# Fitting a nanobody to a YolD-like protein

An arginine on a strand of the target, a YolD-like family protein from Paenibacillus, places a positive charge beside a patch of isoleucine, methionine and leucine. Here a 115-residue nanobody is edited against that site. All structures and changes in binding are computed, not measured.

Target: MRSKPYLDSQELAEISQVLAQSLEDCSLITITLFGEYEDRSIHGIIMRVDQHLRQIKFRYGEDWDWIKIEDIIGASS

Starting binder: QLQLVESGGGLVQAGGSMRLSCAASRNSGYDLVGWHRQAPGKQRELVAKILEDKIYYADSVKGRFTISRDNTKNTVYLQMNSLKVEDTAVYYCAATNTGTREEYWGQGTQVTVSS

Predicted complex (target, then binder):
Amino acid sequence: MRSKPYLDSQELAEISQVLAQSLEDCSLITITLFGEYEDRSIHGIIMRVDQHLRQIKFRYGEDWDWIKIEDIIGASS
Amino acid sequence: QLQLVESGGGLVQAGGSMRLSCAASRNSGYDLVGWHRQAPGKQRELVAKILEDKIYYADSVKGRFTISRDNTKNTVYLQMNSLKVEDTAVYYCAATNTGTREEYWGQGTQVTVSS
């Protein structure tokens, strides 16, 4: 069973900027999600943010999912 | 495979309006649709994107252009109002499957805005 990696403040800021850009301009991004047994990466676009539940609605292909922000350990364009 | 056909381009006077259409040959295998443009000697630039009910516009066209989609016709539109000479370009429709990252492009339609 794996634990979440430590992310410093610069890494968190870089992730946040990639997410915000996708939310604003529909840019296609790749996010890396922490997994108990292995990480996974998915490609898509951030459709919405639920600030109360701290989740993003992430659309990939013709599917979507609500993803906890705390589980996002990487993001790139 | 997936084919995109742009139409509606032509010559228009500054201040005028024009509507572009992008017809897709099928209704599946893509989800993000956008308009791009390329003026002579310039790099191609994004104009607008639509994905479901989410829409983006470049700053240069906000308030003047409107992107919309009619899923019953597999067609995306770009309504262009208050046209400026600077809007002169070849306009391209692009469709993306955001899950596979595959991109499809139309042949382009010329828009010329005269003063």

Numbering is sequential along each chain and follows no antibody scheme. Every edit is in the binder's loops, CDR1 to CDR3. The starting binder is the first running best, and only improvements are carried forward.

## Trial 1

Problem: Arg101 in CDR3 rests against target Leu28 and His43. Is Arg101→Glu predicted to disrupt association with the target?

Solution: No, predicted association is essentially unaffected. Glu101 keeps only the target Leu28 contact, and binder Lys49 stops leaning on target Cys26. Positive charge seems dispensable here.

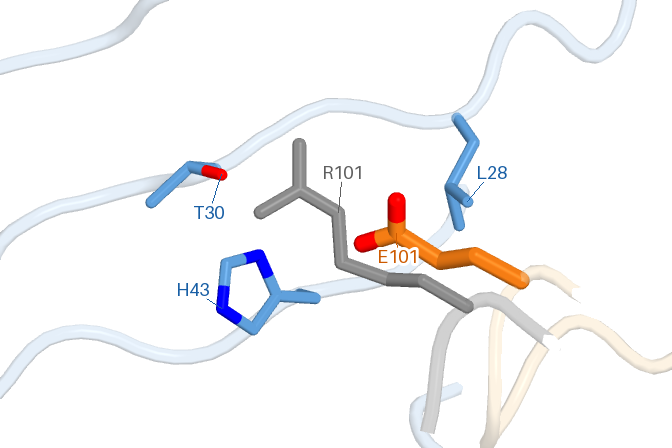
Arg101→Glu, with the old side chain gray, the new one orange, and target Leu28, Thr30 and His43 blue. The close-ups each come from a single predicted structure, whose polar contacts are dashed; only those that persist from model to model count as bonds in the text.

## Trial 2

Problem: Lys49 in CDR2 touches target Cys26 and hydrogen-bonds to its backbone, while Arg101 meets target Leu28 and His43. Say whether Lys49→Tyr with Arg101→Ser raises predicted binding.

Solution: It doesn't; predicted binding falls sharply. The binder cannot be placed reliably. Losing the lysine's backbone bond may matter, but neither edit is tested alone.

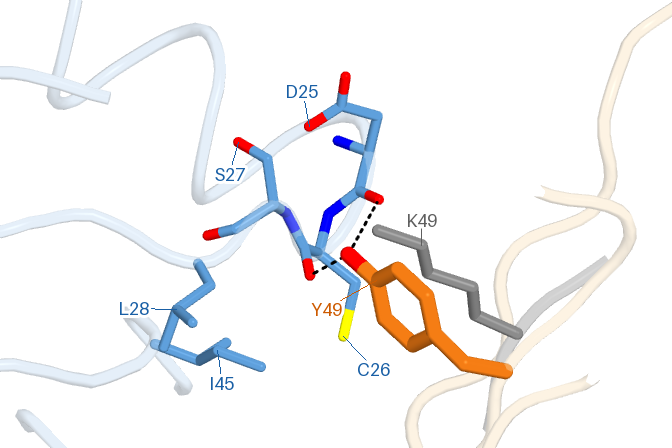
Lys49→Tyr beside target Asp25, Cys26 and Leu28.

## Trial 3

Problem: Asp31 in CDR1 forms a salt bridge with target Arg59. Lys54 in CDR2 lies against target Leu23, Cys26 and Met47, hydrogen-bonding to the leucine's backbone. Is the Asp31→Tyr, Lys54→Pro variant predicted to bind worse than the running best?

Solution: Yes, far worse in the model, with no dependable arrangement. Both polar links become impossible, and proline may distort the loop, so either edit could be responsible.

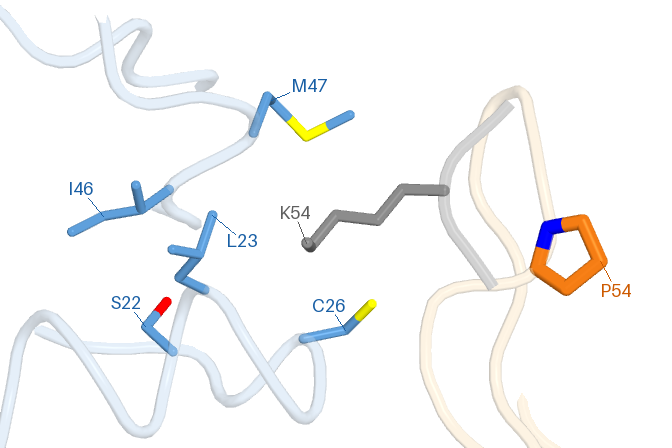
Lys54→Pro beside target Leu23, Cys26 and Met47.

## Trial 4

Problem: Is Lys54→Tyr alone, at the contact with target Leu23, Cys26 and Met47, expected to disrupt association?

Solution: Yes, predicted association is severely disrupted, leaving the contacts uncertain. A rigid ring probably cannot mimic lysine's flexible chain and charged, hydrogen-donating tip.

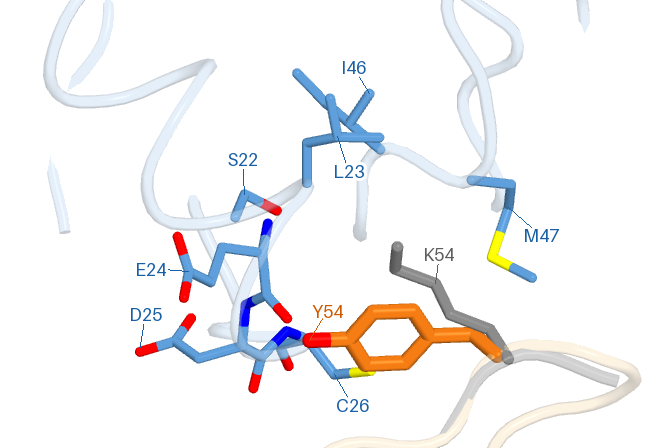
Lys54→Tyr near target Leu23, Cys26 and Met47.

## Trial 5

Problem: Asp53 in CDR2 has no consistent target contact. Say whether Asp53→Gly raises predicted binding.

Solution: It doesn't; predicted binding is about level. Glycine also lacks a steady partner, suggesting that this position contributes little.

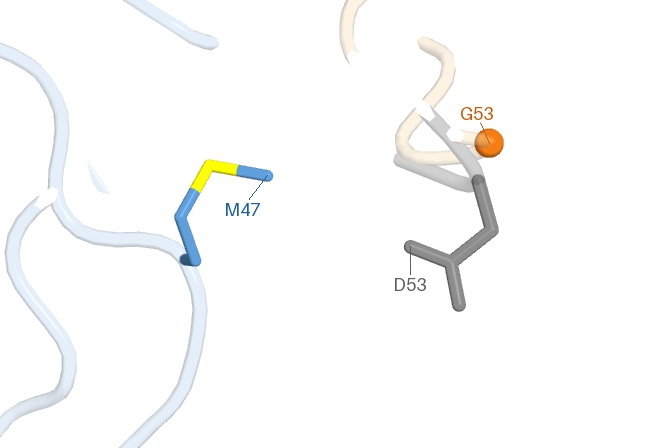
Asp53→Gly with target Met47.

## Trial 6

Problem: Binder Arg101 lies on target Leu28 and His43. Is the Arg101→Tyr variant predicted to bind worse than the running best?

Solution: Yes, it is computed to be worse. Tyrosine keeps both contacts and adds hydrogen bonds to target Thr30 and His43, so the contacts don't explain the loss.

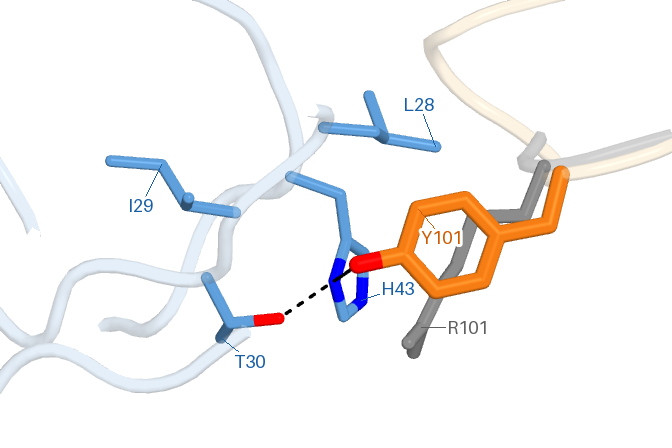
Arg101→Tyr beside target Leu28, Thr30 and His43.

## Trial 7

Problem: Leu51 in CDR2 nestles against target Ile45, Met47 and Arg59. Does Leu51→Pro disrupt modelled association?

Solution: Yes, modelled association suffers greatly, and no trustworthy complex emerges. Proline restricts the backbone and removes its amide hydrogen, which may deform CDR2.

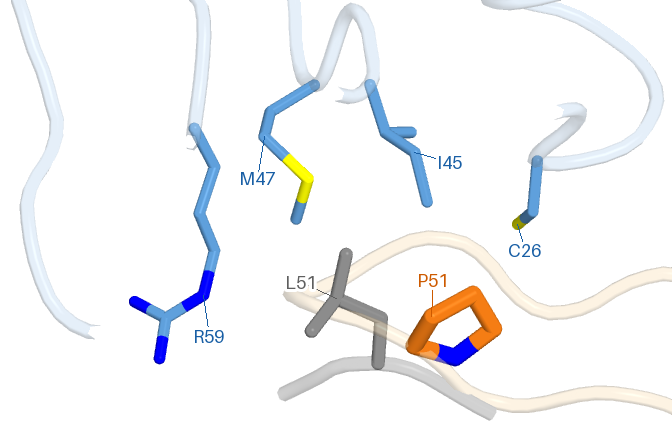
Leu51→Pro beside target Ile45, Met47 and Arg59.

## Trial 8

Problem: Binder Leu51 meets target Ile45, Met47 and Arg59, while Thr96 in CDR3 grazes target Leu28. Say whether Leu51→Met with Thr96→Val raises predicted binding.

Solution: It doesn't; it lowers predicted binding. Met51 misses target Met47, and Val96 has no lasting contact. Binder Asp31 trades its salt bridge for a bond to target Gly61's backbone, and binder Lys54 reaches target Ile45. The longer methionine may fit poorly, though the edits' effects cannot be separated.

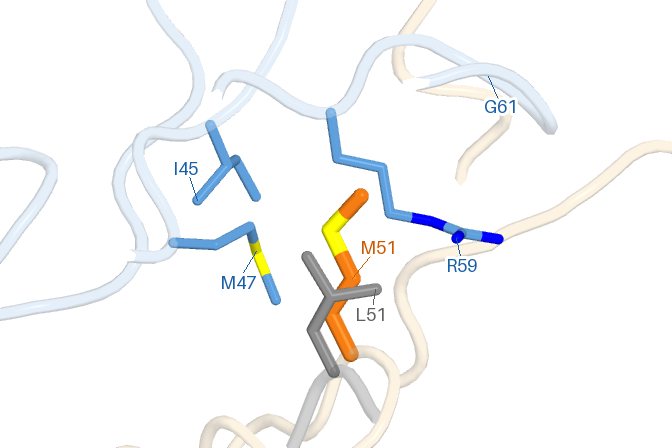
Leu51→Met near target Ile45, Met47 and Arg59.

## Trial 9

Problem: Is the Arg101→Leu variant, edited where CDR3 meets target Leu28 and His43, predicted to bind worse than the running best?

Solution: No, the predictions are comparable. Leucine preserves both contacts, suggesting that arginine serves mainly through its hydrocarbon stem.

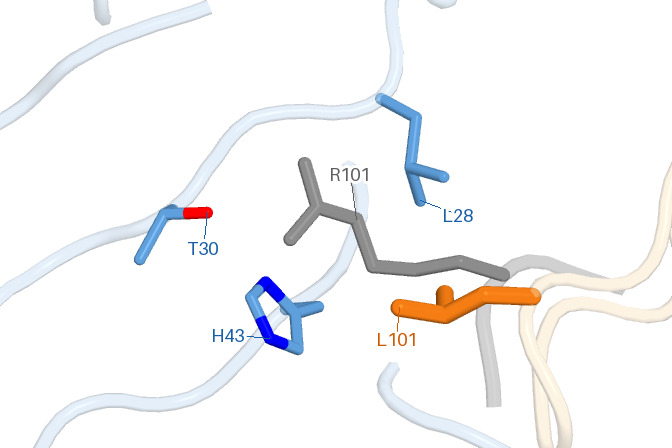
Arg101→Leu beside target Leu28 and His43.

## Trial 10

Problem: In CDR3, Asn97 brushes target Gly61, and Gly99 skims target His43, Tyr60 and Gly61. Does Asn97→Asp with Gly99→Ala disrupt predicted association?

Solution: No, predicted association is promoted, and both edits join the running best. Asp97 has no steady contact, Ala99 grazes target Gly61, and binder Thr98 gains a hydrogen bond to target Arg59. Either edit, or both, may help settle the loop.

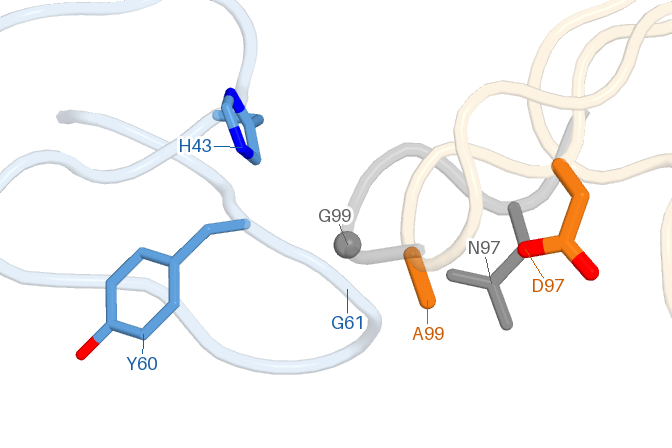
Asn97→Asp and Gly99→Ala with target His43, Tyr60 and Gly61.

## Trial 11

Problem: Leu32 in CDR1 presses on target Ile45. Say whether Leu32→Ile raises predicted binding.

Solution: It doesn't; predicted binding drops. Isoleucine keeps the contact, and binder Arg101 gains a hydrogen bond to target Thr30. However, binder Lys49 loses its packing against target Cys26, and binder Thr98 its bond to target Arg59. Branching nearer the backbone may shift the fit.

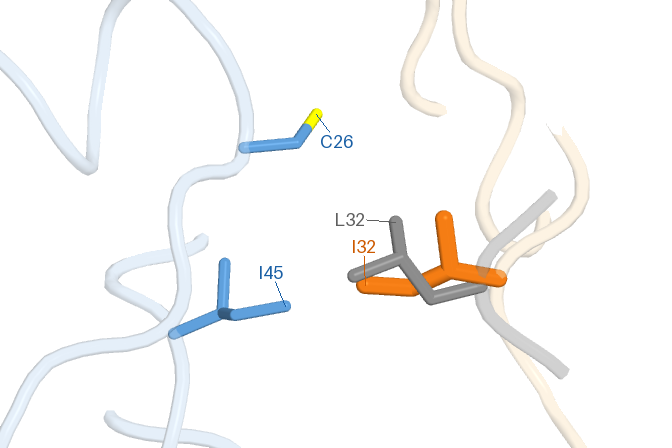
Leu32→Ile beside target Cys26 and Ile45.

## Trial 12

Problem: Binder Leu51 sits against target Ile45, Met47 and Arg59. Is the Leu51→Val variant predicted to bind worse than the running best?

Solution: No, it is predicted to be better and becomes the running best. Valine contacts target Cys26, Ile45 and Met47. Binder Lys49 and Lys54 gain bonds to the backbones of target Asp25 and Ile46, respectively. Binder Thr98 exchanges its bond to target Arg59 for contact with Ile45, and binder Tyr56 leaves target Glu24. A shorter side chain without proline's constraint may let CDR2 sit closer.

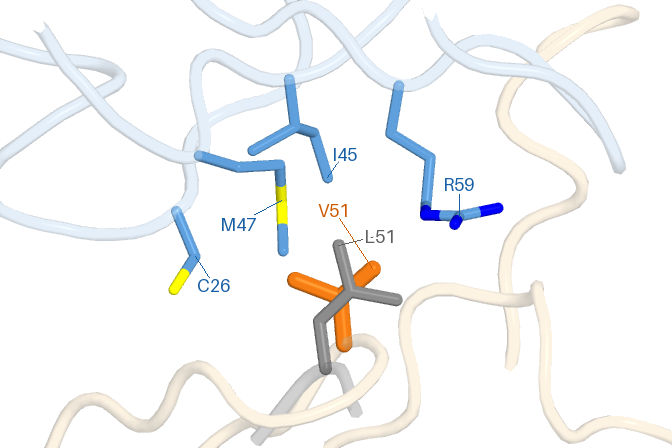
Leu51→Val near target Cys26, Ile45 and Met47.

## Trial 13

Problem: Binder Lys54 now bonds to the backbones of target Leu23 and Ile46 and touches Leu23, Cys26 and Met47. Does Lys54→Trp disrupt computed association?

Solution: Yes, computed association is badly disrupted, with no reliable placement. Like tyrosine and proline, tryptophan lacks the amino tip that apparently anchors this position.

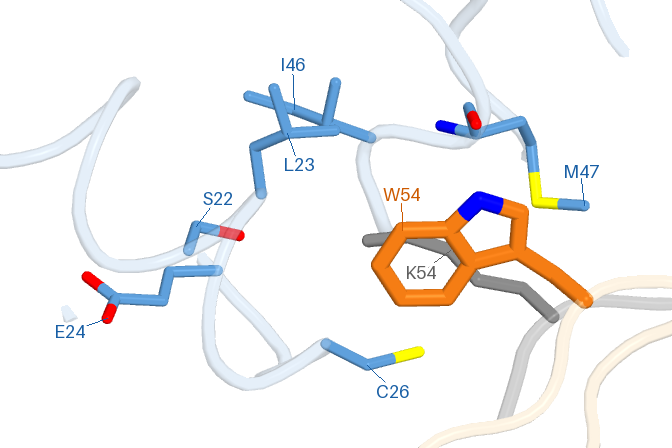
Lys54→Trp beside target Leu23, Ile46 and Met47.

## Trial 14

Problem: Thr98 in CDR3 touches target Leu28 and Ile45 and hydrogen-bonds to target Gly61's backbone. Say whether Thr98→Phe raises predicted binding.

Solution: It doesn't; predicted binding weakens. The ring spreads across target Leu28, Ile45, Arg59, Tyr60 and Gly61, but the hydrogen bond disappears. Broader contact apparently cannot replace it.

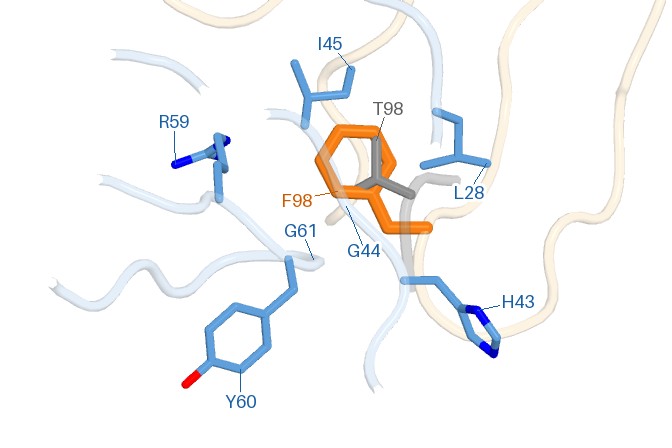
Thr98→Phe near target Leu28, Ile45 and Gly61.

## Trial 15

Problem: Gly29 in CDR1 has no persistent target contact. Is the Gly29→Glu variant predicted to bind worse than the running best?

Solution: No, the prediction improves, and the edit is kept. Glu29 has no steady partner either, but binder Tyr30 now leans on target Arg59, while binder Val51 leaves target Cys26. The benefit may be indirect, through loop shape or charge.

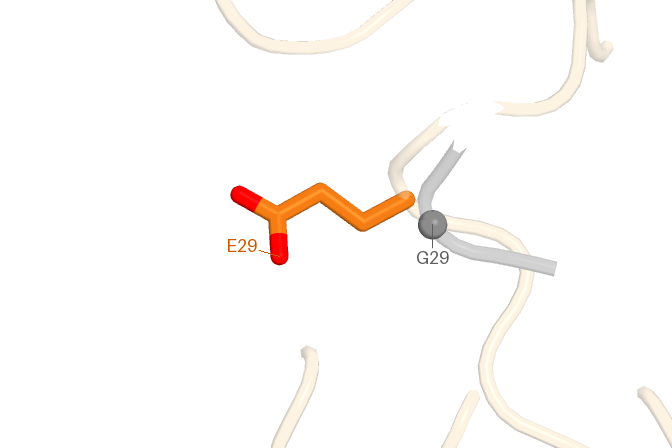
Gly29→Glu, with no target residue close enough to draw.

## Trial 16

Problem: Tyr30 in CDR1 lies against target Arg59 and Glu62. Does Tyr30→Asp disrupt predicted association?

Solution: Yes, predicted association is disrupted. Aspartate forms a salt bridge with target Arg59 but also touches the negative Glu62. Repulsion and the lost ring probably outweigh the bridge.

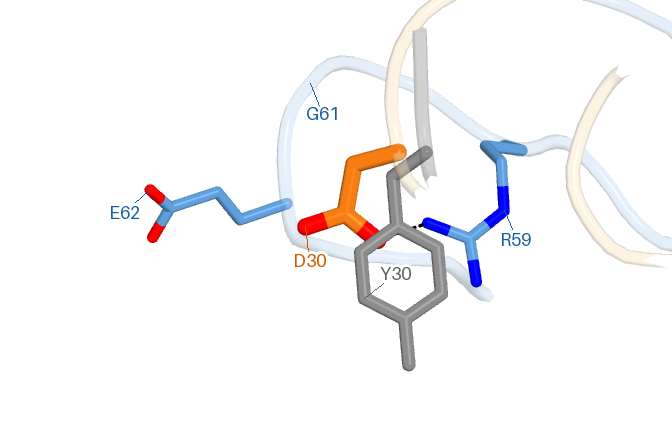
Tyr30→Asp beside target Arg59 and Glu62.

## Trial 17

Problem: Say whether Tyr30→His, at the same contact with target Arg59 and Glu62, raises predicted binding.

Solution: It doesn't; predicted binding declines. Histidine still touches target Glu62 but swaps packing against Arg59 for a hydrogen bond, while binder Glu52 settles against that arginine. As with aspartate, a polar link seems a poor substitute for tyrosine's broad ring.

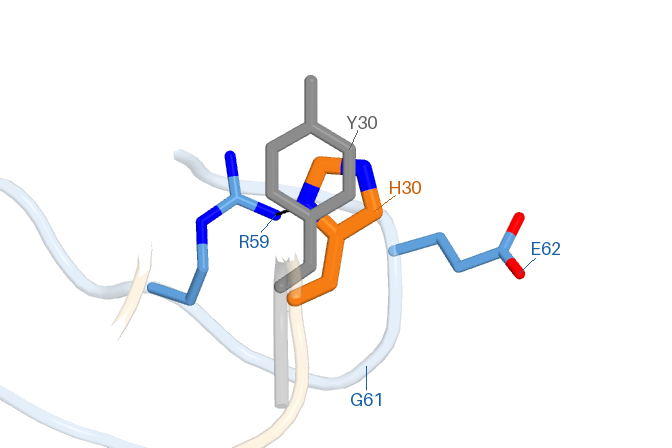
Tyr30→His near target Arg59 and Glu62.

## Trial 18

Problem: Binder Leu32 rests on target Ile45. Is the Leu32→Lys variant predicted to bind worse than the running best?

Solution: Yes, far worse by prediction, and its position on the target is unresolved. Burying a charge against isoleucine is probably costly at a spot that even a subtle shape change upsets.

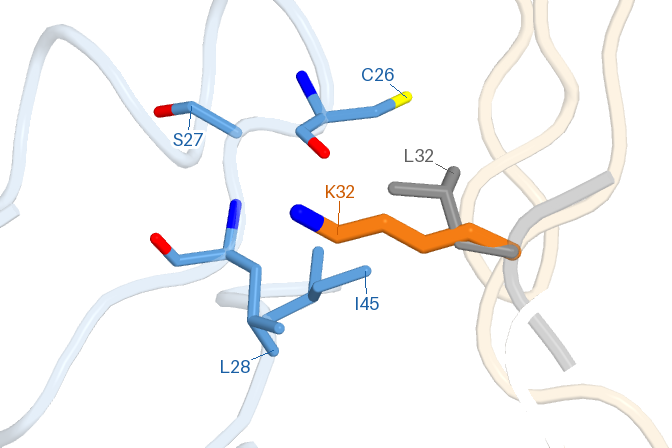
Leu32→Lys beside target Cys26, Leu28 and Ile45.

## What this target wants

The overall best design carries Gly29→Glu, Leu51→Val, Asn97→Asp and Gly99→Ala. It is predicted to bind far better than the start, with a confidently modelled interface.

Final binder: QLQLVESGGGLVQAGGSMRLSCAASRNSEYDLVGWHRQAPGKQRELVAKIVEDKIYYADSVKGRFTISRDNTKNTVYLQMNSLKVEDTAVYYCAATDTATREEYWGQGTQVTVSS

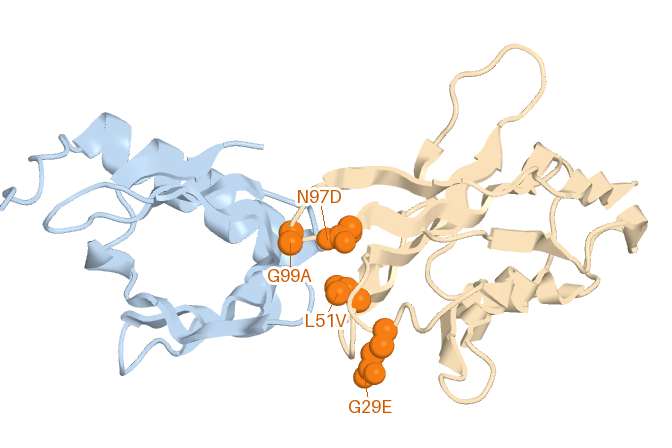
The final complex, with the target pale blue, the binder pale orange, and side chains that differ from the start as orange spheres.

The predictions favor closely fitted hydrophobic side chains over target Ile45 and Met47: leucine at binder position 32 and valine at 51. They also favor hydrogen bonds to the target's backbone. Binder Lys54 reaches target Ser22, Leu23 and Ile46, binder Thr98 reaches target Gly61, and binder Lys49, never edited alone, reaches target Asp25. At target Arg59 they favor tyrosine at binder position 30, alongside a salt bridge from the unedited binder Glu52.

Binder Glu29 and the Asp97, Ala99 pair are favored despite little direct contact. Binder position 53 tolerates glycine, and 101 accepts glutamate or leucine, though tyrosine fares worse. In the binder, the predictions argue against aromatic rings at 54 or 98, proline at 51, lysine or isoleucine at 32, and smaller polar residues at 30.